User: Here is the target, a bacterial guanylate kinase-like domain-containing protein: MIISFSGPSGIGKGFIKERLLQLYPDIQELVWYTTRTLRPNEQGSNRIQVSLSEFNQSVELGKLTLVQDLFGHRYGLKKEDLVTSSGIKLTELHPANLVEALKINPKIFAIGLVTSDLSLLRKRLTVVRKTESEAEIEKRVTKAKSEIEIILQHRSFYASVIEITEAEEDQVFNKVHAILQSQIKPKGGKNETRNTSW

And here is the starting minibinder: MTAEEQRFEAFEADKEDNFIDGLLEDELEYVQQGQYDAVSDASYLIILAFYEKYKEFFDEVEQAYMEDSLAKYAAYRAEQAAQ

How does it sit on the target?

Reply: The binder, 83 residues long and largely helical, has no dependable placement in the prediction. Every structure and outcome here is computed, and none has been confirmed by experiment. Each round mutates the running best, initially this design, and is compared with it.

User: What does D59N do?

Reply: Predicted affinity is lower. The mutation removes a negative charge from a binder loop, but neither version settles on the target, so no contact explains the drop.

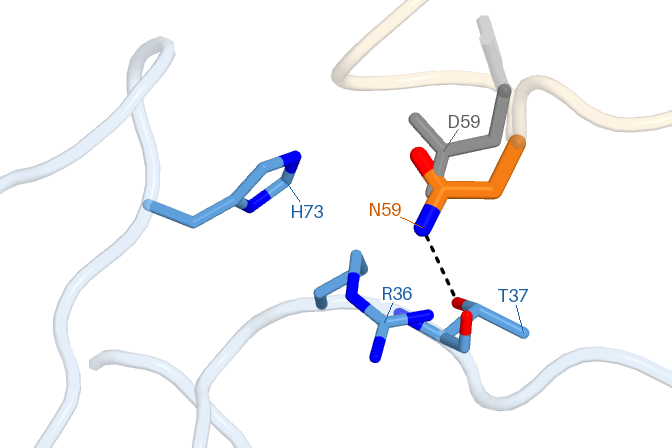
D59N near target R36, T37 and H73, with the old side chain gray, the new one orange and target residues blue. Dashes in these pictures mark polar contacts in a single prediction; the discussion ignores those that don't recur across predictions.

User: And F19R?

Reply: It is predicted to be harmful. An aromatic ring in the binder's first helix becomes a flexible, positive side chain. The placement stays uncertain, leaving the cause open.

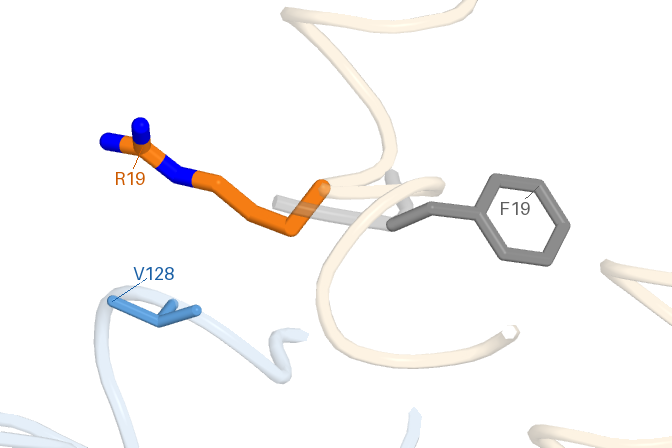
F19R with target V128, the old binder overlaid on the new pose.

User: What about E12L with D59S?

Reply: The pair lowers predicted affinity. The first helix and the loop each lose an acid, and there is still no reliable interface to interpret. The starting design remains the running best.

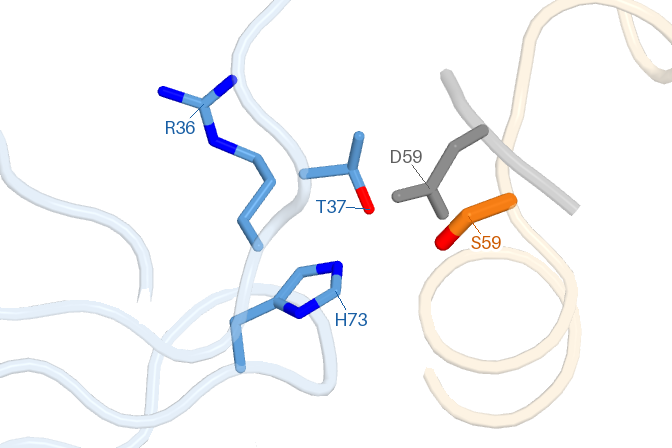
D59S with target R36, T37 and H73.

User: How do A13E and I20L fare?

Reply: Predicted affinity is higher, and the binder now has a defined pose. Both mutations lie in its first helix. L20 rests against target L70, while E13 finds no consistent partner. Leucine may suit that hydrophobic spot and favors helices more than isoleucine does, but neither mutation can be credited alone. Both carry forward.

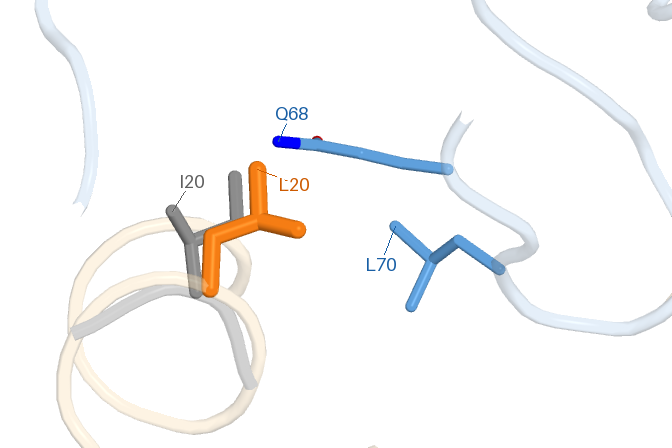
I20L with target Q68 and L70.

User: What happens with L28M?

Reply: This is predicted to be harmful. L28, in the binder's second helix, lies against target F71, and with methionine the pose becomes uncertain. Leucine's compact, branched shape may fit the ring better than a flexible chain.

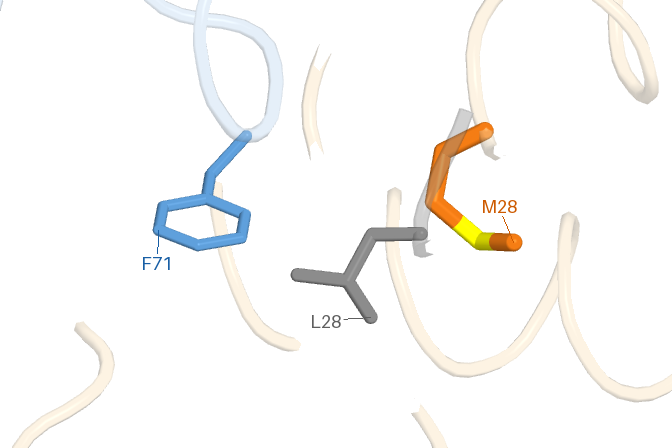
L28M with target F71.

User: And D14E together with I46S?

Reply: Predicted affinity falls. Binder D14 forms a salt bridge with target R129, and I46, in the third helix, touches target R140. Neither replacement keeps a steady contact. The longer acid or the small, polar serine could be responsible.

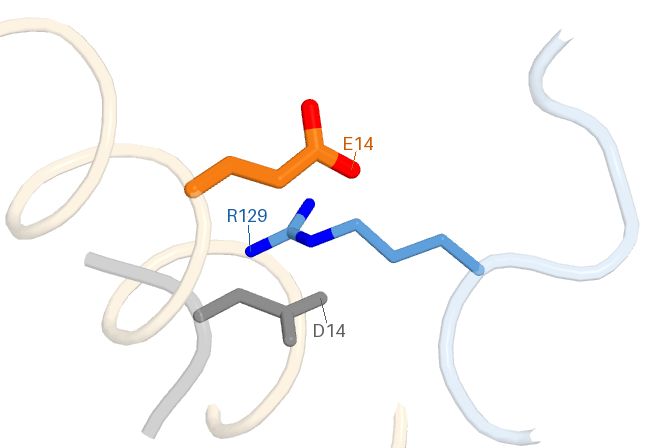
D14E with target R129.

User: What about E29K with D59N?

Reply: Predicted affinity is much lower. Binder E29 sits near target D69, another acid, so lysine might seem suitable. But binder D59 touches and hydrogen-bonds to target H73, and with both mutations the pose is no longer reliable. This round cannot divide the blame.

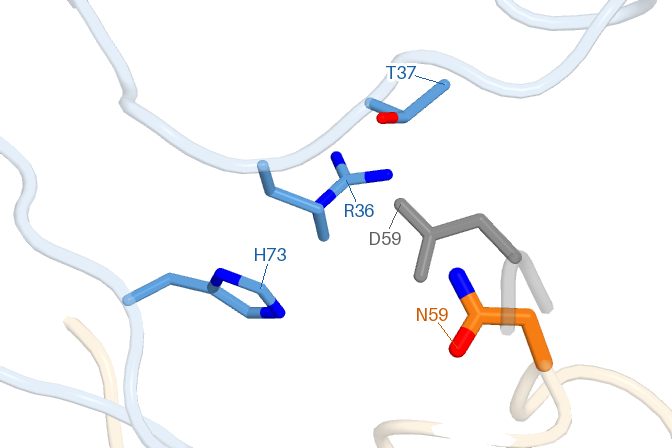
D59N with target R36, T37 and H73.

User: How does L45F do?

Reply: It is predicted to be harmful, and the placement turns uncertain. L45, in the binder's third helix, has no lasting target contact, so the interface offers no explanation. The larger ring might disturb the binder's own packing.

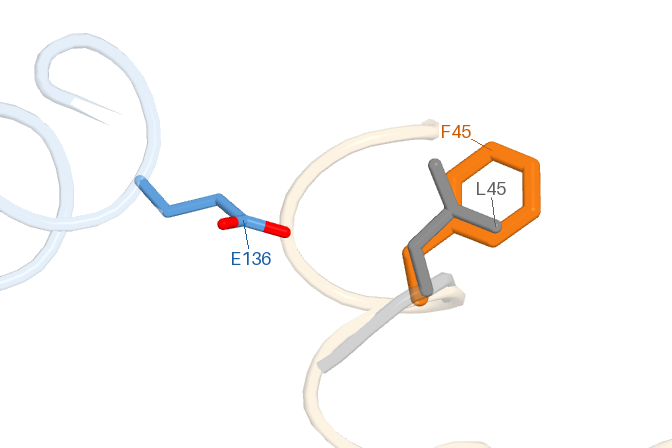
L45F with target E136, the variant overlaid on the earlier pose.

User: And D59S alone?

Reply: Predicted affinity drops sharply. The defined pose disappears, along with the hydrogen bond from binder D59 to target H73. Serine is short and neutral, and asparagine also appears only in weaker predictions, which suggests that the carboxylate matters here.

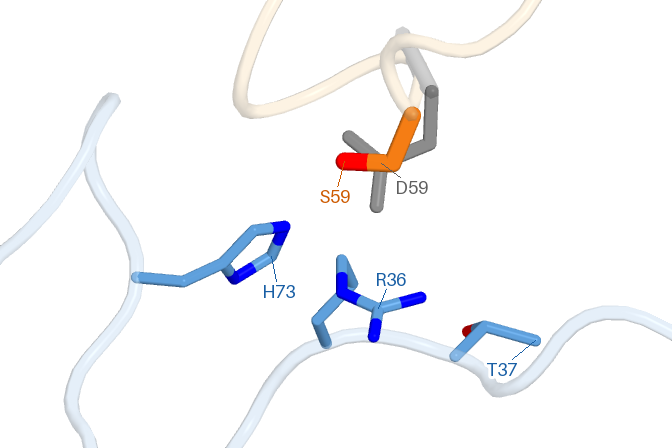
D59S with target R36, T37 and H73, the variant overlaid on the earlier pose.

User: What does E12V do?

Reply: It is predicted to be very harmful, leaving the binder without a settled position. Binder E12 only grazes target R47, too little to explain so large a loss. Removing an acid near arginine may contribute, as may valine's poor fit in helices.

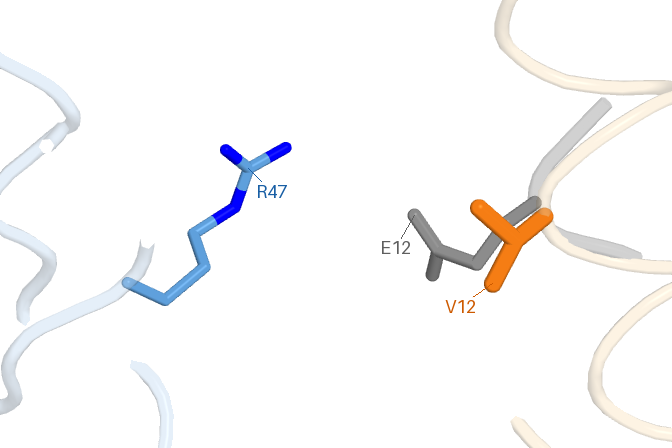
E12V with target R47, the variant overlaid on the earlier pose.

User: What about I46W?

Reply: It is predicted to be harmless, with no clear gain. The tryptophan leans on target K139, whereas isoleucine touches R140. Binder D17 gains a hydrogen bond to target S9, and binder E29 is no longer close to target D69. The site seems to tolerate hydrophobic bulk, but the running best keeps isoleucine.

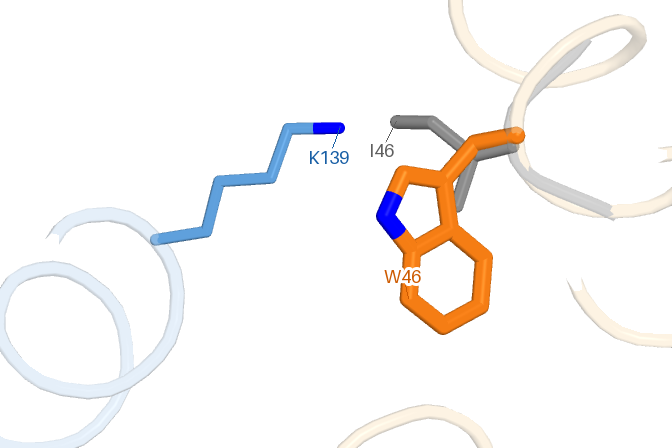
I46W with target K139, the old binder overlaid on the new pose.

User: And E16R?

Reply: Predicted affinity goes down. Binder E16 lies near target E92, a potentially repulsive pairing, but the arginine ends up near target K13, which is also positive. The reversal apparently trades one repulsion for another, and losing the unfavorable pairing of binder E29 with target D69 does not compensate.

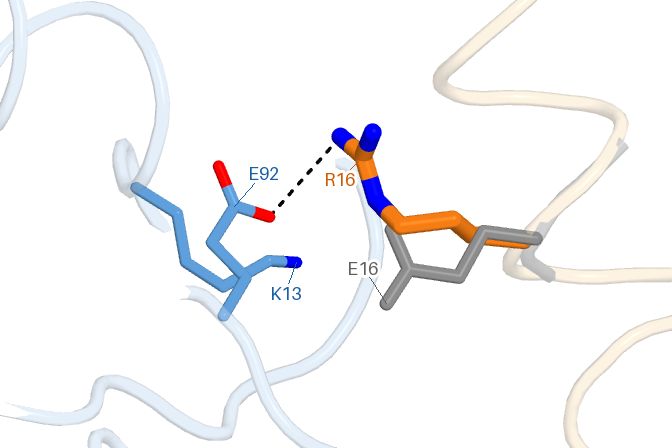
E16R with target K13 and E92, the old binder overlaid on the new pose.

User: How does E25Q fare?

Reply: It is predicted to be helpful. In the binder's second helix, E25 touches target L70, whereas Q25 lies against target D69 and hydrogen-bonds to its backbone. A neutral amide can donate a hydrogen bond and probably approaches this acid more easily. Binder D17 also gains a hydrogen bond to target S9, and binder K53 a salt bridge with target E132. The mutation joins the running best.

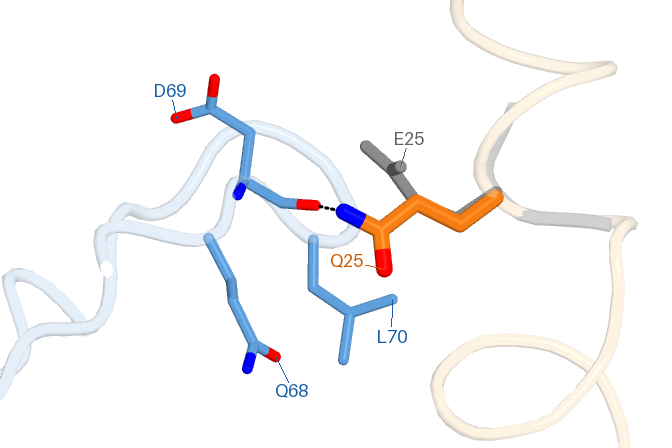
E25Q with target Q68, D69 and L70, the old binder overlaid on the new pose.

User: What about E13V?

Reply: Predicted affinity is about the same. In the running best, binder E13 now forms a salt bridge with target R129, which valine merely brushes. The bridge from binder K53 to target E132 also goes, so neither seems essential. E13 stays.

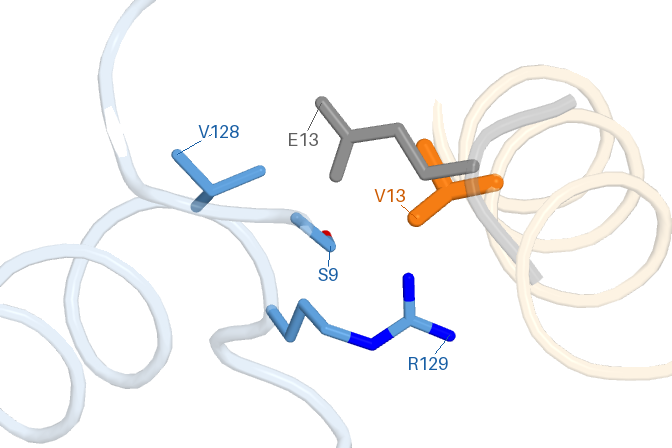
E13V with target S9, V128 and R129.

User: And F57W with Y65W?

Reply: Together they are predicted to be harmful. Binder F57 hydrogen-bonds through its backbone to target R39, which W57 hardly reaches. In the fourth helix, W65 keeps the tyrosine's contacts with target F71 and G72.

The pose shifts, perhaps to accommodate the larger rings. Binder E16 gains target R47, F19 moves from target F71 to Q68, and L23 meets target K139. Meanwhile, binder E13 loses target R129 and L20 loses target L70. The two mutations' effects cannot be separated.

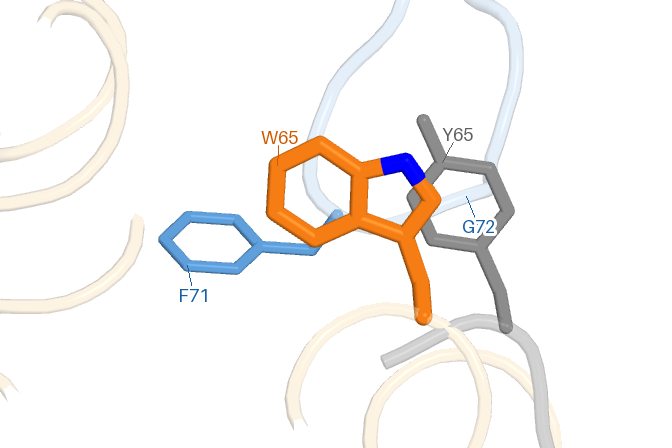
Y65W with target F71 and G72.

User: What does D14R do?

Reply: Predicted affinity is much higher. Binder D14 bridges to target R129 and R140 but sits near the acidic E132. R14 instead forms salt bridges with target E132 and E136, despite the nearby positive R140. Binder D17 pairs with both target arginines in this design, so the mixed patch seems well served by one base and one acid.

The pose shifts too. Binder E16 gains a salt bridge with target R47, N18 meets target F71, and F19 leaves that ring and gains target W32. Binder L20 and D21 lose contact with target L70 and H94, respectively. This rearrangement may share in the gain, and D14R carries forward.

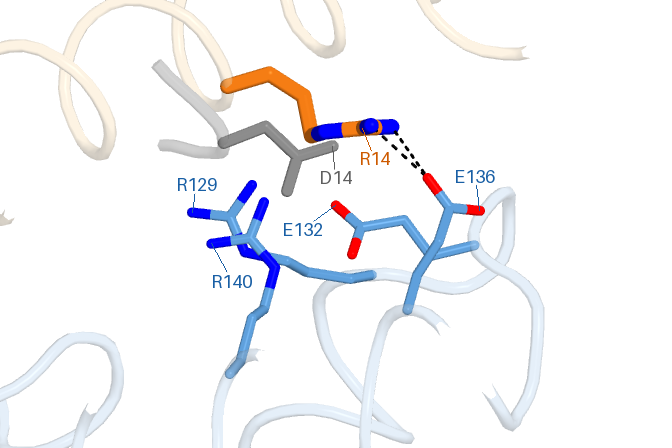
D14R with target R129, E132, E136 and R140.

User: How about D21N?

Reply: It is predicted to be strongly harmful. At the end of the binder's first helix, D21 hydrogen-bonds to the backbone of target S9 and forms a salt bridge with target K13. Asparagine only skims target K13, E92, H94 and E147. Binder N18 also loses target F71, and F19 loses target W32 and its backbone bond to Q68. The charge probably anchors this helix, even with the acidic target E147 nearby.

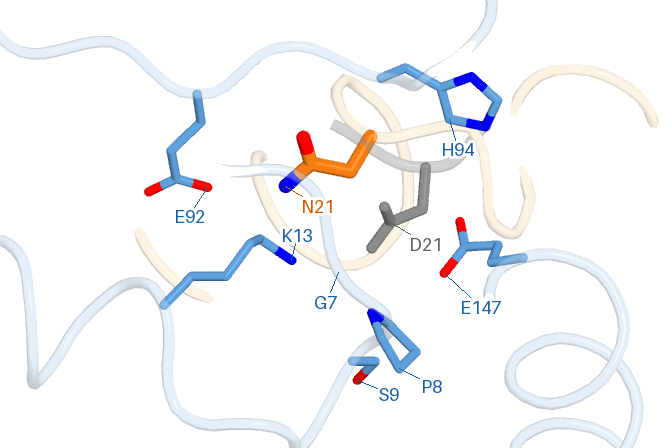
D21N with target G7, P8, S9, K13, E92, H94 and E147.

User: And L28E with Y65F?

Reply: Predicted affinity is far lower. Both binder positions still touch target F71, and F65 still touches G72. Elsewhere, binder K15 loses target L70 and F19 its backbone bond to target Q68, while L24 gains target F71 and Q25 a bond to the backbone of target D69. Placing an acid against an aromatic ring is plausibly costly, but tyrosine's missing hydroxyl could matter too.

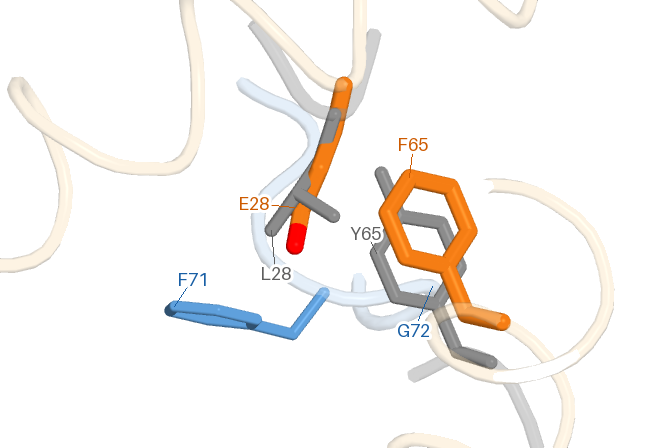
Y65F and L28E with target F71 and G72.

User: Which design is best overall?

Reply: It is the one carrying A13E, D14R, I20L and E25Q: MTAEEQRFEAFEERKEDNFLDGLLQDELEYVQQGQYDAVSDASYLIILAFYEKYKEFFDEVEQAYMEDSLAKYAAYRAEQAAQ

Its predicted affinity is much higher than the starting design's, and its interface is modelled with confidence.

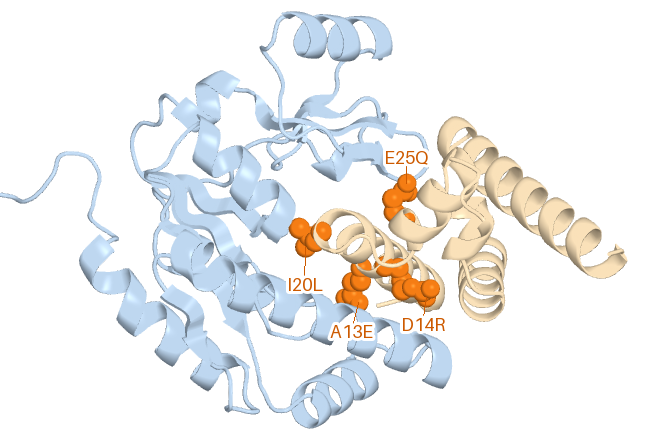
The final complex, with the target pale blue, the binder pale orange and side chains that differ from the start as orange spheres.

User: What does this target want from a binder?

Reply: The predictions favor mostly hydrophobic cover around target F71, supplied by binder L28, F50, F58, Y65 and M66. Nearby, binder F19 lies against target W32, Q68, L70 and Y75. A neutral amide suits binder position 25, beside target D69 and L70.

They also favor precisely placed charges. The best supported are binder R14 facing target E132 and E136, aspartate at 21 for target K13 and the S9 backbone, and aspartate at 59 for target H73. Binder E12, E16 and D17 pair with target R39, R47 and the R129/R140 pair, respectively. Binder D26 and E27 reach target K143 and K139, though no mutation tests them.

There is some freedom at binder positions 13 and 46, which tolerate valine and tryptophan in earlier designs. The predictions argue against removing the acids at 12, 21 and 59, reversing the charge at 16, or replacing the leucines at 28 and 45 with the residues tried. A nearby like charge is not enough reason to mutate a residue, because its oppositely charged neighbors may matter more.